# An antibody Fv against Thermus thermophilus translation initiation factor IF-1

The binder covers a patch of IF-1 made of a proline-containing loop, neighbouring strands and the charged N-terminal segment. All structures here are models, and whether a mutation strengthens, weakens or maintains binding is computed, not measured.

Target sequence: MAKEKDTIRTEGVVTEALPNATFRVKLDSGPEILAYISGKMRMHYIRILPGDRVVVEITPYDPTRGRIVYRK

Starting Fv: VH: QVQLVQSGAEVKKPGASVKVSCKASGYISPYPPVNWMRQAPGQGLEWMGWITPLVNATTYADKFQGRVTFTLDTSISTAYMELSRLRSDDTAVYYCARIWLDGGKLISYWGQGTLVTVSS VL: DVVMTQSPLSLPVTLGQPASISCRSSQSLLDDDGKSRLHWYLQKPGQSPQLLIYLASNRASGVPDRFSGSGSGTDFTLKISRVEAEDVGVYYCMQLFSIRVTFGQGTKLEIK

The predicted pose of the binder on its target:
């Protein structure tokens, strides 16, 4: 399996579902980011809805883009 | 115009500590990390680590783990780097930098550098 | 950590001639958006580093068009079409693919 890139994991709440499996997520730290669903979650047909608590991978150098890797 | 303004040069003895400040002189997004780099005389750039308010997290380069501490005071837009148990090979110019992608462009602000000289 | 290797480390150039600097990474810097997280900086004597090229090939604001970057993945090149006296300094490649930043060793450009 391909290795995940080195990232930071954090939690937030989905505020909006957008086209093409993208979402707005309000991070627990306060900022809202744009996030897309991970390939693993797509392969398992995980649905994400507004109000869901998610784990997001981010890189601090590109803070407007995150990847949802887990739905709590 | 945003600038990162660092505290002035310091002369220290071996075994002491130094604390360098880095203040933003205008609005800068709270999300991007504050990186700390250093450059020994005649040498290349060396990353020491970063601190990010985005997720309230800190990462130190392995070489500095246990000797360096980064802190933020967001109320005055100031980051701090403290390096302890100084040695002569810690003599370097220390930089803070904020570097991130915004709208597909890389934004890059560096402080002017702080010379720390460690000598007996 | 991602190891960044620059070549050459010393680059004496005659004014008005082209210059080329290579940077290789120990792993791919290509991200999910098809862009490589490789950036080039110039540190002029006595100054802080300044951004020249970002995402492998984009010139930063105010950078003359004689500077260009190319490459993807693991192999990158910075070119100066005609070297001017103001181009003297040390050039660094830097990767932001990892949360742990790494730099190449630097290439010192001098006028011979």
């Amino acid at each position: 399996m391909a290795k995940e890139k080195d990232t930071i994991r954090t939690e937030g709440v989905v505020t909006e579902a957008l086209p093409n499996a993208t979402f707005r997520v309000k991070l627990d730290s306060g900022p809202e980011i744009l996030a897309y669903i991970s390939g693993k979650m797509r392969m398992h047909y995980i649905r994400i809805l507004p109000g869901d608590r998610v784990v997001v991978e981010i890189t601090p150098y590109d803070p407007t883009r995150g990847r949802i890797v887990y739905r709590k | 115009q945003v600038q990162l303004v660092q505290s002035g040069a310091e002369v220290k003895k071996p075994g002491a500590s130094v604390k360098v400040s880095c203040k933003a002189s205008g609005y800068i997004s709270p999300y991007p990390p504050v990186n700390w780099m250093r450059q020994a005389p005649g040498q290349g750039l060396e990353w020491m680590g970063w601190i990010t308010p985005l997720v309230n997290a800190t990462t130190y380069a392995d070489k500095f783990q246990g000797r360096v501490t980064f802190t933020l005071d967001t109320s005055i837009s100031t980051a701090y780097m403290e390096l302890s148990r100084l040695r002569s090979d810690d003599t370097a110019v220390y930089y803070c930098a904020r570097i991130w992608l915004d709208g597909g462009k890389l934004i890059s602000y560096w402080g002017q550098g702080t010379l720390v000289t460690v000598s007996s | 950590d991602v190891v960044m290797t620059q070549s050459p480390l010393s680059l004496p150039v005659t004014l008005g001639q082209p210059a080329s600097i290579s940077c290789r990474s120990s792993q791919s810097l290509l991200d999910d958006d098809g862009k490589s997280r490789l950036h080039w900086y110039l540190q002029k004597p006595g100054q802080s580093p300044q951004l020249l090229i970002y995402l492998a090939s984009n010139r930063a604001s105010g950078v003359p068009d004689r500077f260009s970057g190319s490459g993807s993945g693991t192999d990158f090149t910075l070119k100066i079409s005609r070297v001017e006296a103001e181009d003297v300094g040390v050039y660094y490649c830097m990767q932001l693919f990892s949360i742990r930043v790494t730099f190449g060793q630097g290439t010192k450009l001098e006028i011979k």

Numbering is sequential along each chain. H: and L: mark the binder's heavy and light chains; target residues have no prefix. Initially, both chains surround Tyr61, CDR-H2 covers Ile8 and Ile58, and the light chain reaches Lys5 and Asp6. Each variant is built on and compared with the template, the best design so far.

## H:Y31S/H:P33N/H:W100F

These mutations leave predicted binding about the same, and the template stands. In CDR-H1, H:Ser31 keeps Pro63 but loses Pro31, while H:Asn33 trades packing on Pro60 and Tyr61 for a hydrogen bond to the Pro60 backbone. In CDR-H3, H:Phe100 retains Tyr61 but not Pro63. Gains and losses may cancel.

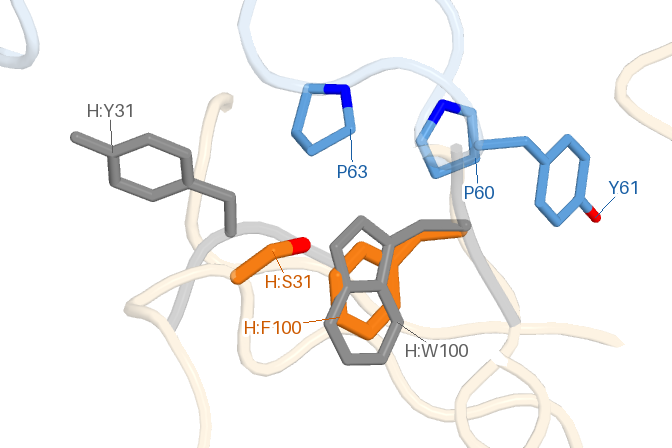
H:Y31S and H:W100F near Pro60, Tyr61 and Pro63, with old side chains gray, new ones orange and target residues blue. The close-ups each come from a single predicted structure, whose polar contacts are dashed; the text follows the consensus of the predictions, so the two can differ.

## H:N35F/H:V55M/L:D32L

This variant is predicted to bind far worse and has no reliable pose to explain why. Phenylalanine cannot reproduce the H:Asn35 hydrogen bond to Tyr61, and methionine may crowd the H:Val55 site against Ile8 and Thr10. L:Asp32 has no stable contact to lose.

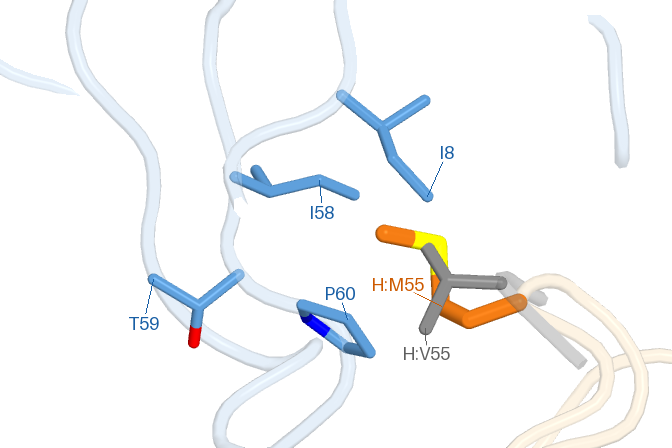
H:V55M with Ile8, Ile58, Thr59 and Pro60.

## H:P33S/L:D31S

Predicted binding is essentially unchanged, and neither serine is kept. H:Ser33 only grazes Pro60, where proline rests against both Pro60 and Tyr61. In CDR-L1, L:Ser31 gives up the salt bridge to Lys5, which therefore seems dispensable here.

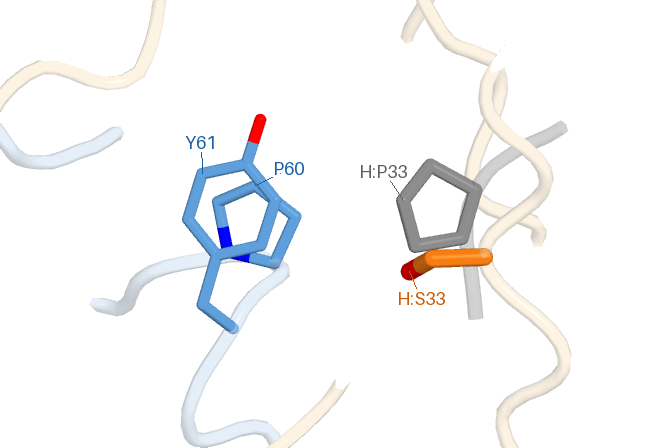
H:P33S beside Pro60 and Tyr61.

## H:W100F/L:L96T/L:V101S

This combination is predicted to bind slightly more tightly and becomes the template. In CDR-L3, both smaller residues still meet Tyr61, and L:Ser101 adds a hydrogen bond to it. H:Phe100 touches Tyr61 and Pro63 more lightly than tryptophan does. A more polar pocket may suit the tyrosine, although no mutation is tested alone.

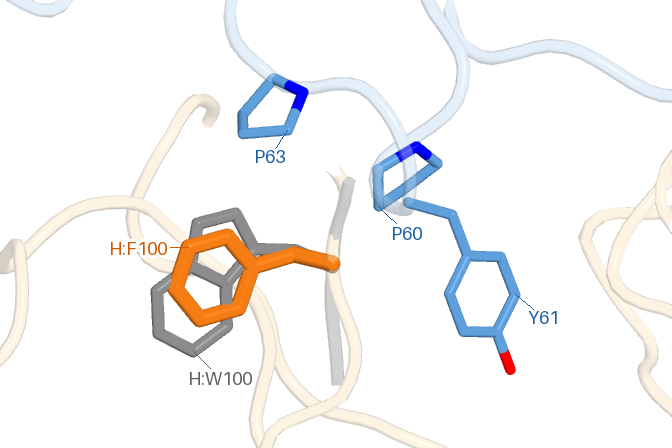
H:W100F beside Pro60, Tyr61 and Pro63.

## H:Y31V/H:A57I/L:D33Y

The complex is predicted to be slightly destabilized. L:Tyr33 lies against Tyr36 and Arg65, H:Ile57 brushes Ile8, and H:Val31 meets Pro63 instead of Pro31. Two polar links disappear, L:Asp31 to Lys5 and L:Asp32 to Tyr36, perhaps offsetting the added packing.

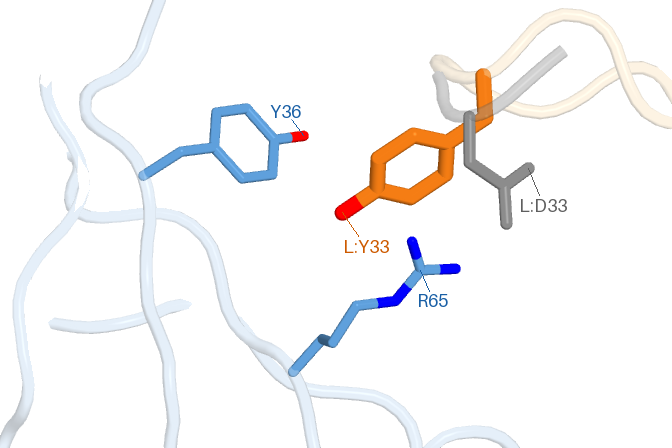
L:D33Y with Tyr36 and Arg65.

## H:S29F/H:P32G

This CDR-H1 pair is predicted to bind better and is carried forward. H:Phe29 covers Pro63 and Thr64, where serine makes no lasting contact, while H:Gly32 largely releases Pro63. Framework H:Trp47 gains a hydrogen bond to Tyr61. Aromatic rings pair well with proline, and glycine may let the loop position this ring, but their contributions are not separated.

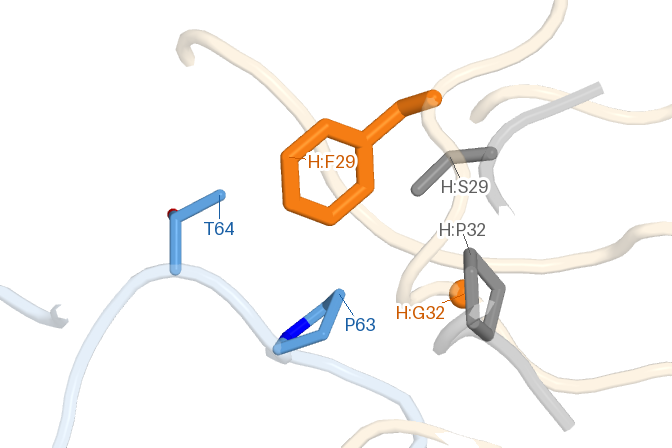
H:S29F and H:P32G beside Pro63 and Thr64.

## H:G32Y/L:D31S/L:S98Q

Much weaker binding is predicted. H:Tyr32 scarcely reaches Thr64, and H:Phe29 loses Pro63 and Thr64, suggesting that the added bulk disturbs CDR-H1. The light chain also forfeits its salt bridge to Lys5 and the L:Ser98 hydrogen bond to Asp6.

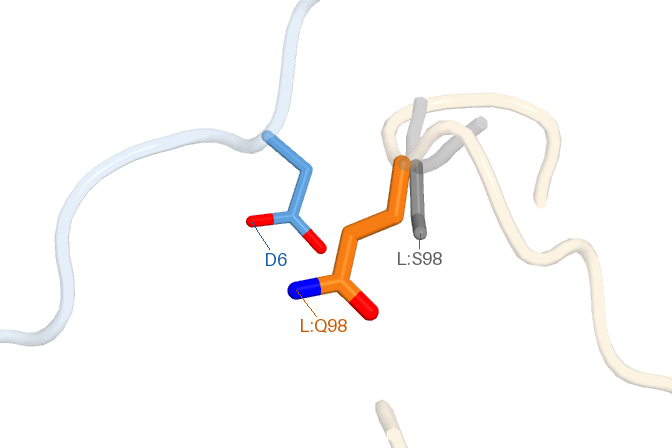
L:S98Q next to Asp6.

## H:P33Y/H:W50V

Together these are predicted to destabilize the complex. In CDR-H2, H:Trp50 spans Ile8, Pro60 and Tyr61, whereas valine merely skims Tyr61. H:Tyr33 meets Tyr61 and Pro63 instead of Pro60, the binder shifts, and H:Phe29 disengages. The new ring apparently cannot replace the broad indole.

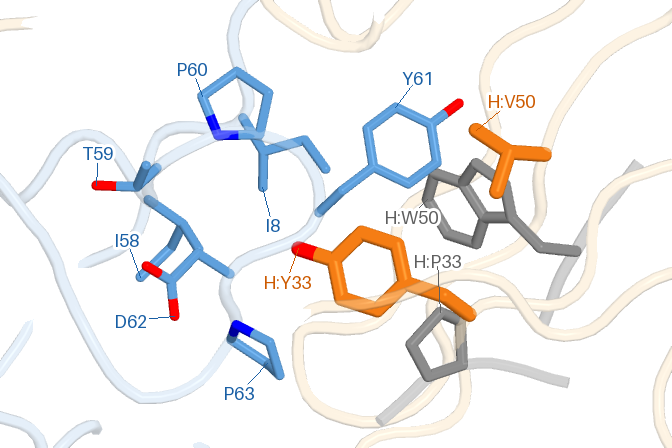
H:P33Y and H:W50V with Ile8 and Ile58 through Pro63.

## H:I107K/L:A60E

These charges make little difference to predicted binding and are not adopted. Neither position, in CDR-H3 and CDR-L2 respectively, holds the target before or after mutation. Elsewhere, the light chain gains contacts with Lys3 and Arg65, while H:Leu54 loses Leu27 and Pro31.

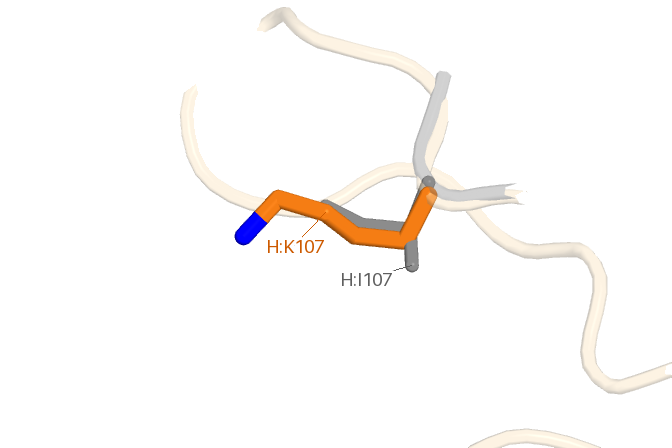
H:I107K, with no target residue close enough to draw.

## H:L54N/H:V55T

This CDR-H2 variant is predicted to bind more weakly. H:Asn54 preserves the backbone hydrogen bond to Ser29 but loses leucine's packing against Leu27, Pro31, Ile58 and Pro63. H:Thr55 gives up most of valine's contact with Ile8, Thr10 and Ile58. Polar side chains seem poorly matched to this largely hydrophobic patch.

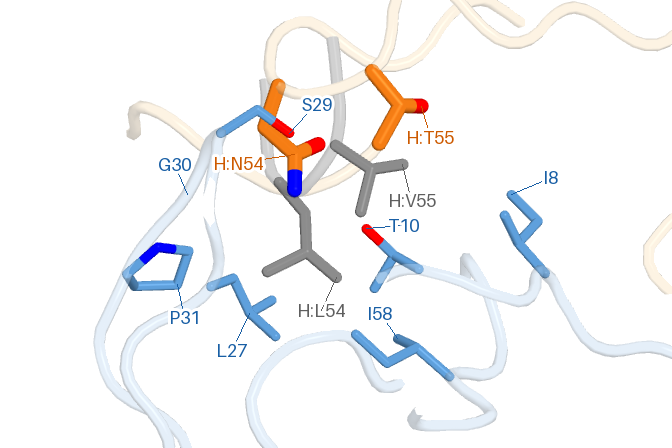
H:L54N and H:V55T near Ile8, Thr10, Leu27, Ser29, Pro31 and Ile58.

## H:Y31V/H:W50A/L:T96Y

The prediction is a large destabilization. H:Val31 and L:Tyr96 still touch Pro31 and Tyr61 respectively, but H:Ala50 loses all of tryptophan's contacts. The binder moves, breaking the H:Asn35 hydrogen bond to Tyr61. Removing one wall of the Tyr61 pocket while thickening another probably distorts it.

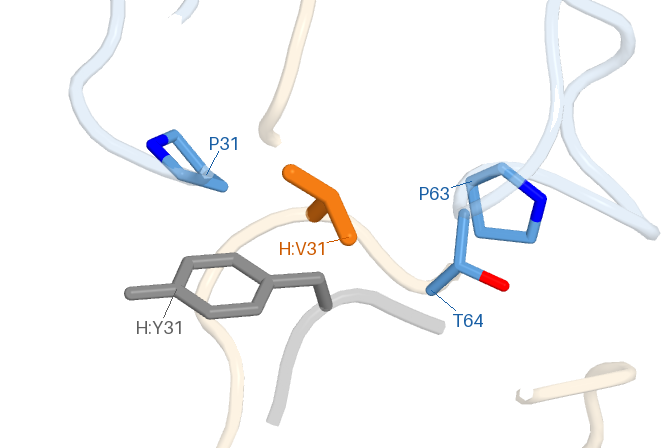
H:Y31V with Pro31, Pro63 and Thr64.

## H:Y31D/L:F97D

With two aromatics replaced by aspartate, the Fv is predicted to bind worse. L:Asp97 gains a salt bridge to Lys5, but H:Asp31 leaves Pro31 and H:Phe29 loses its hold. An exposed ion pair may be too little compensation for the lost packing.

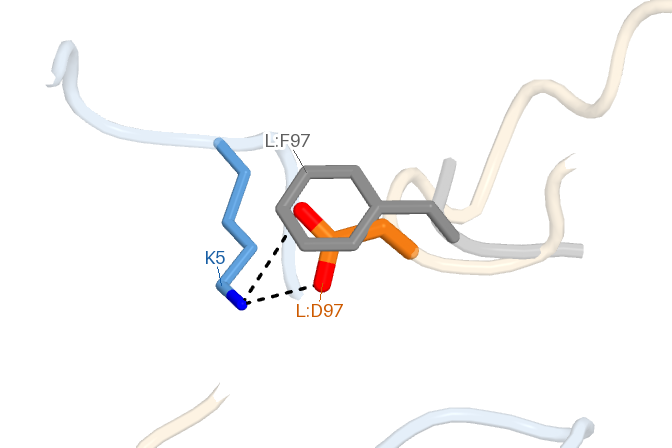
L:F97D beside Lys5.

## H:D102Q/L:T96V/L:F97Q

Weaker binding is predicted for this set. L:Val96 maintains contact with Tyr61, and H:Gln102 loses only a glancing contact with Thr64. L:Gln97 no longer lies against Lys5, and heavy-chain packing on Ile8, Pro31 and Thr64 thins, so the cost may be spread across the interface.

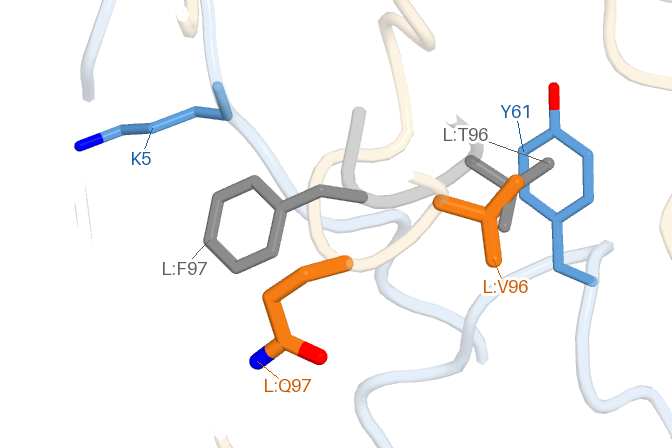
L:T96V and L:F97Q with Lys5 and Tyr61.

## H:D102L/L:S36D/L:A60E

These mutations are predicted to stabilize the complex and enter the template. The contacts do not explain the gain: H:Leu102, like aspartate, only brushes Thr64, and neither light-chain position engages the target. The one new encounter, between L:Asp33 and Asp62, brings like charges together.

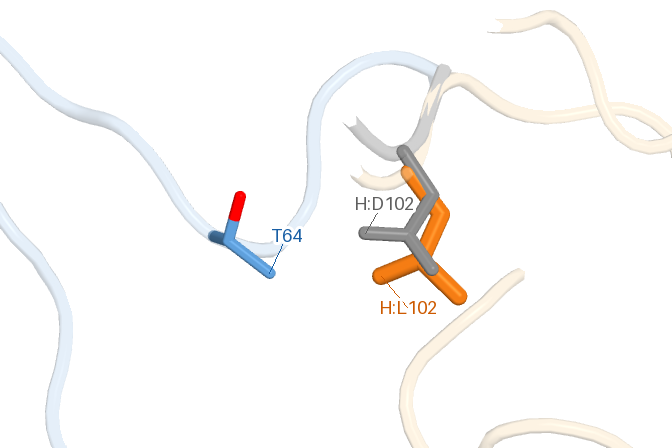
H:D102L near Thr64.

## H:F29S/H:P33N/L:D31S

This variant is predicted to bind far more weakly. H:Ser29 abandons Pro63 and Thr64, H:Asn33 exchanges packing on Pro60 for a hydrogen bond to its backbone, and L:Ser31 releases Lys5. Since the latter two mutations appear in earlier neutral variants, losing the phenylalanine is the likeliest cause, though it is not isolated.

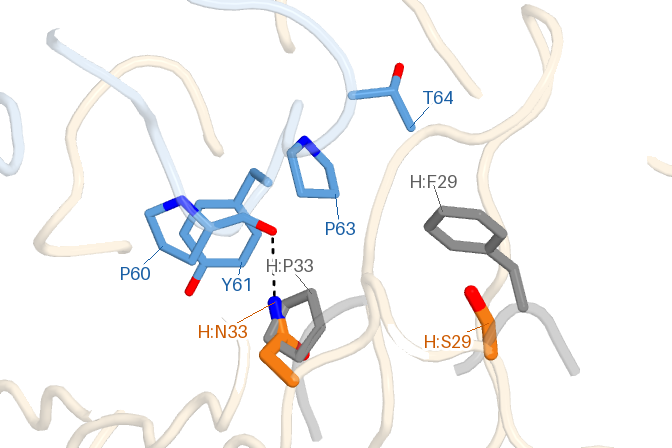
H:P33N and H:F29S with Pro60, Tyr61, Pro63 and Thr64.

## H:P33N/H:T52W/L:S98Q

Predicted binding worsens. H:Trp52 extends threonine's contact with Pro60 to Ile8, Ile58, Thr59 and Pro63. H:Asn33 hydrogen-bonds to the backbone at Pro60, and L:Gln98 at Glu4 and Asp6. Yet H:Phe29 disengages and H:Trp50 loses Tyr61, so the new contacts may displace more useful ones.

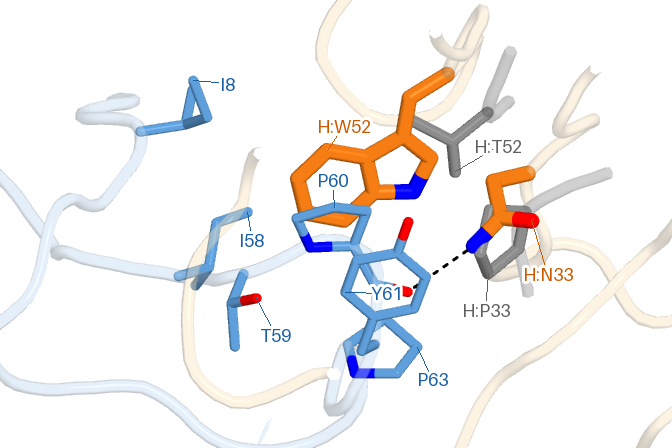
H:T52W and H:P33N near Ile8, Ile58 through Tyr61, and Pro63.

## L:F97E/L:I99H

This CDR-L3 pair is predicted to bind worse. L:His99 retains isoleucine's partners, Asp6, Thr7, Thr59 and Pro60, but L:Glu97 loses Lys5 despite its complementary charge. A ring along the lysine's hydrocarbon chain may suit this site better, although histidine could share the cost.

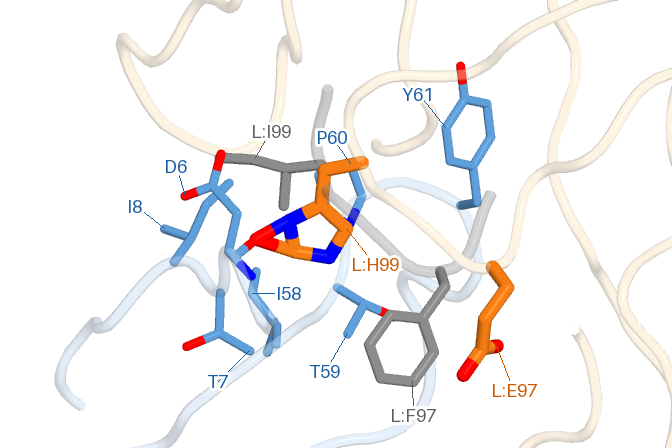
L:I99H and L:F97E with Asp6 through Ile8 and Ile58 through Tyr61.

## The resulting design

The best design carries H:S29F/H:P32G/H:W100F/H:D102L and L:S36D/L:A60E/L:L96T/L:V101S, and is predicted to bind far more tightly than the starting Fv.

Final Fv: VH: QVQLVQSGAEVKKPGASVKVSCKASGYIFPYGPVNWMRQAPGQGLEWMGWITPLVNATTYADKFQGRVTFTLDTSISTAYMELSRLRSDDTAVYYCARIFLLGGKLISYWGQGTLVTVSS VL: DVVMTQSPLSLPVTLGQPASISCRSSQSLLDDDGKDRLHWYLQKPGQSPQLLIYLASNRESGVPDRFSGSGSGTDFTLKISRVEAEDVGVYYCMQTFSIRSTFGQGTKLEIK

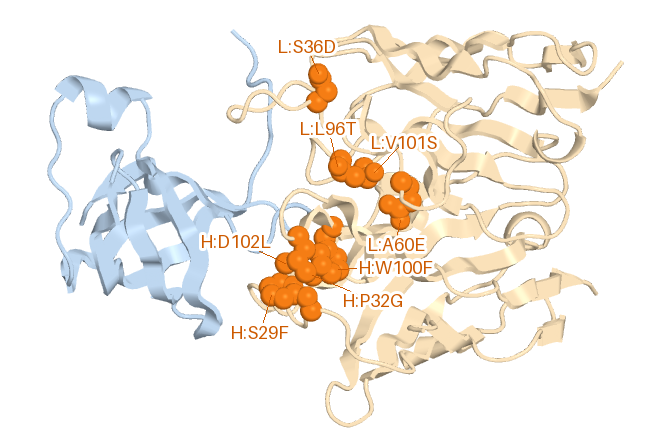
The final complex, with the target pale blue, the binder pale orange and mutated side chains as orange spheres.

## What IF-1 wants from a binder

The predictions favor enclosing Tyr61 with aromatic H:Trp50 and H:Phe100, small polar L:Thr96 and L:Ser101, and hydrogen bonds from H:Asn35, H:Trp47 and the H:Leu101 backbone. Around this pocket they favor nonpolar packing: H:Phe29, accompanied by H:Gly32, on Pro63 and Thr64; aliphatic H:Leu54 and H:Val55 over Pro31, Ile58 and Ile8; and L:Phe97 along Lys5.

Because the mutations come in groups, the cautions are inferences. The predictions argue against shrinking H:Trp50, making H:Leu54, H:Val55 or L:Phe97 polar, and adding bulk that dislodges H:Phe29. An extra salt bridge or hydrogen bond is not expected to repay the loss of that packing.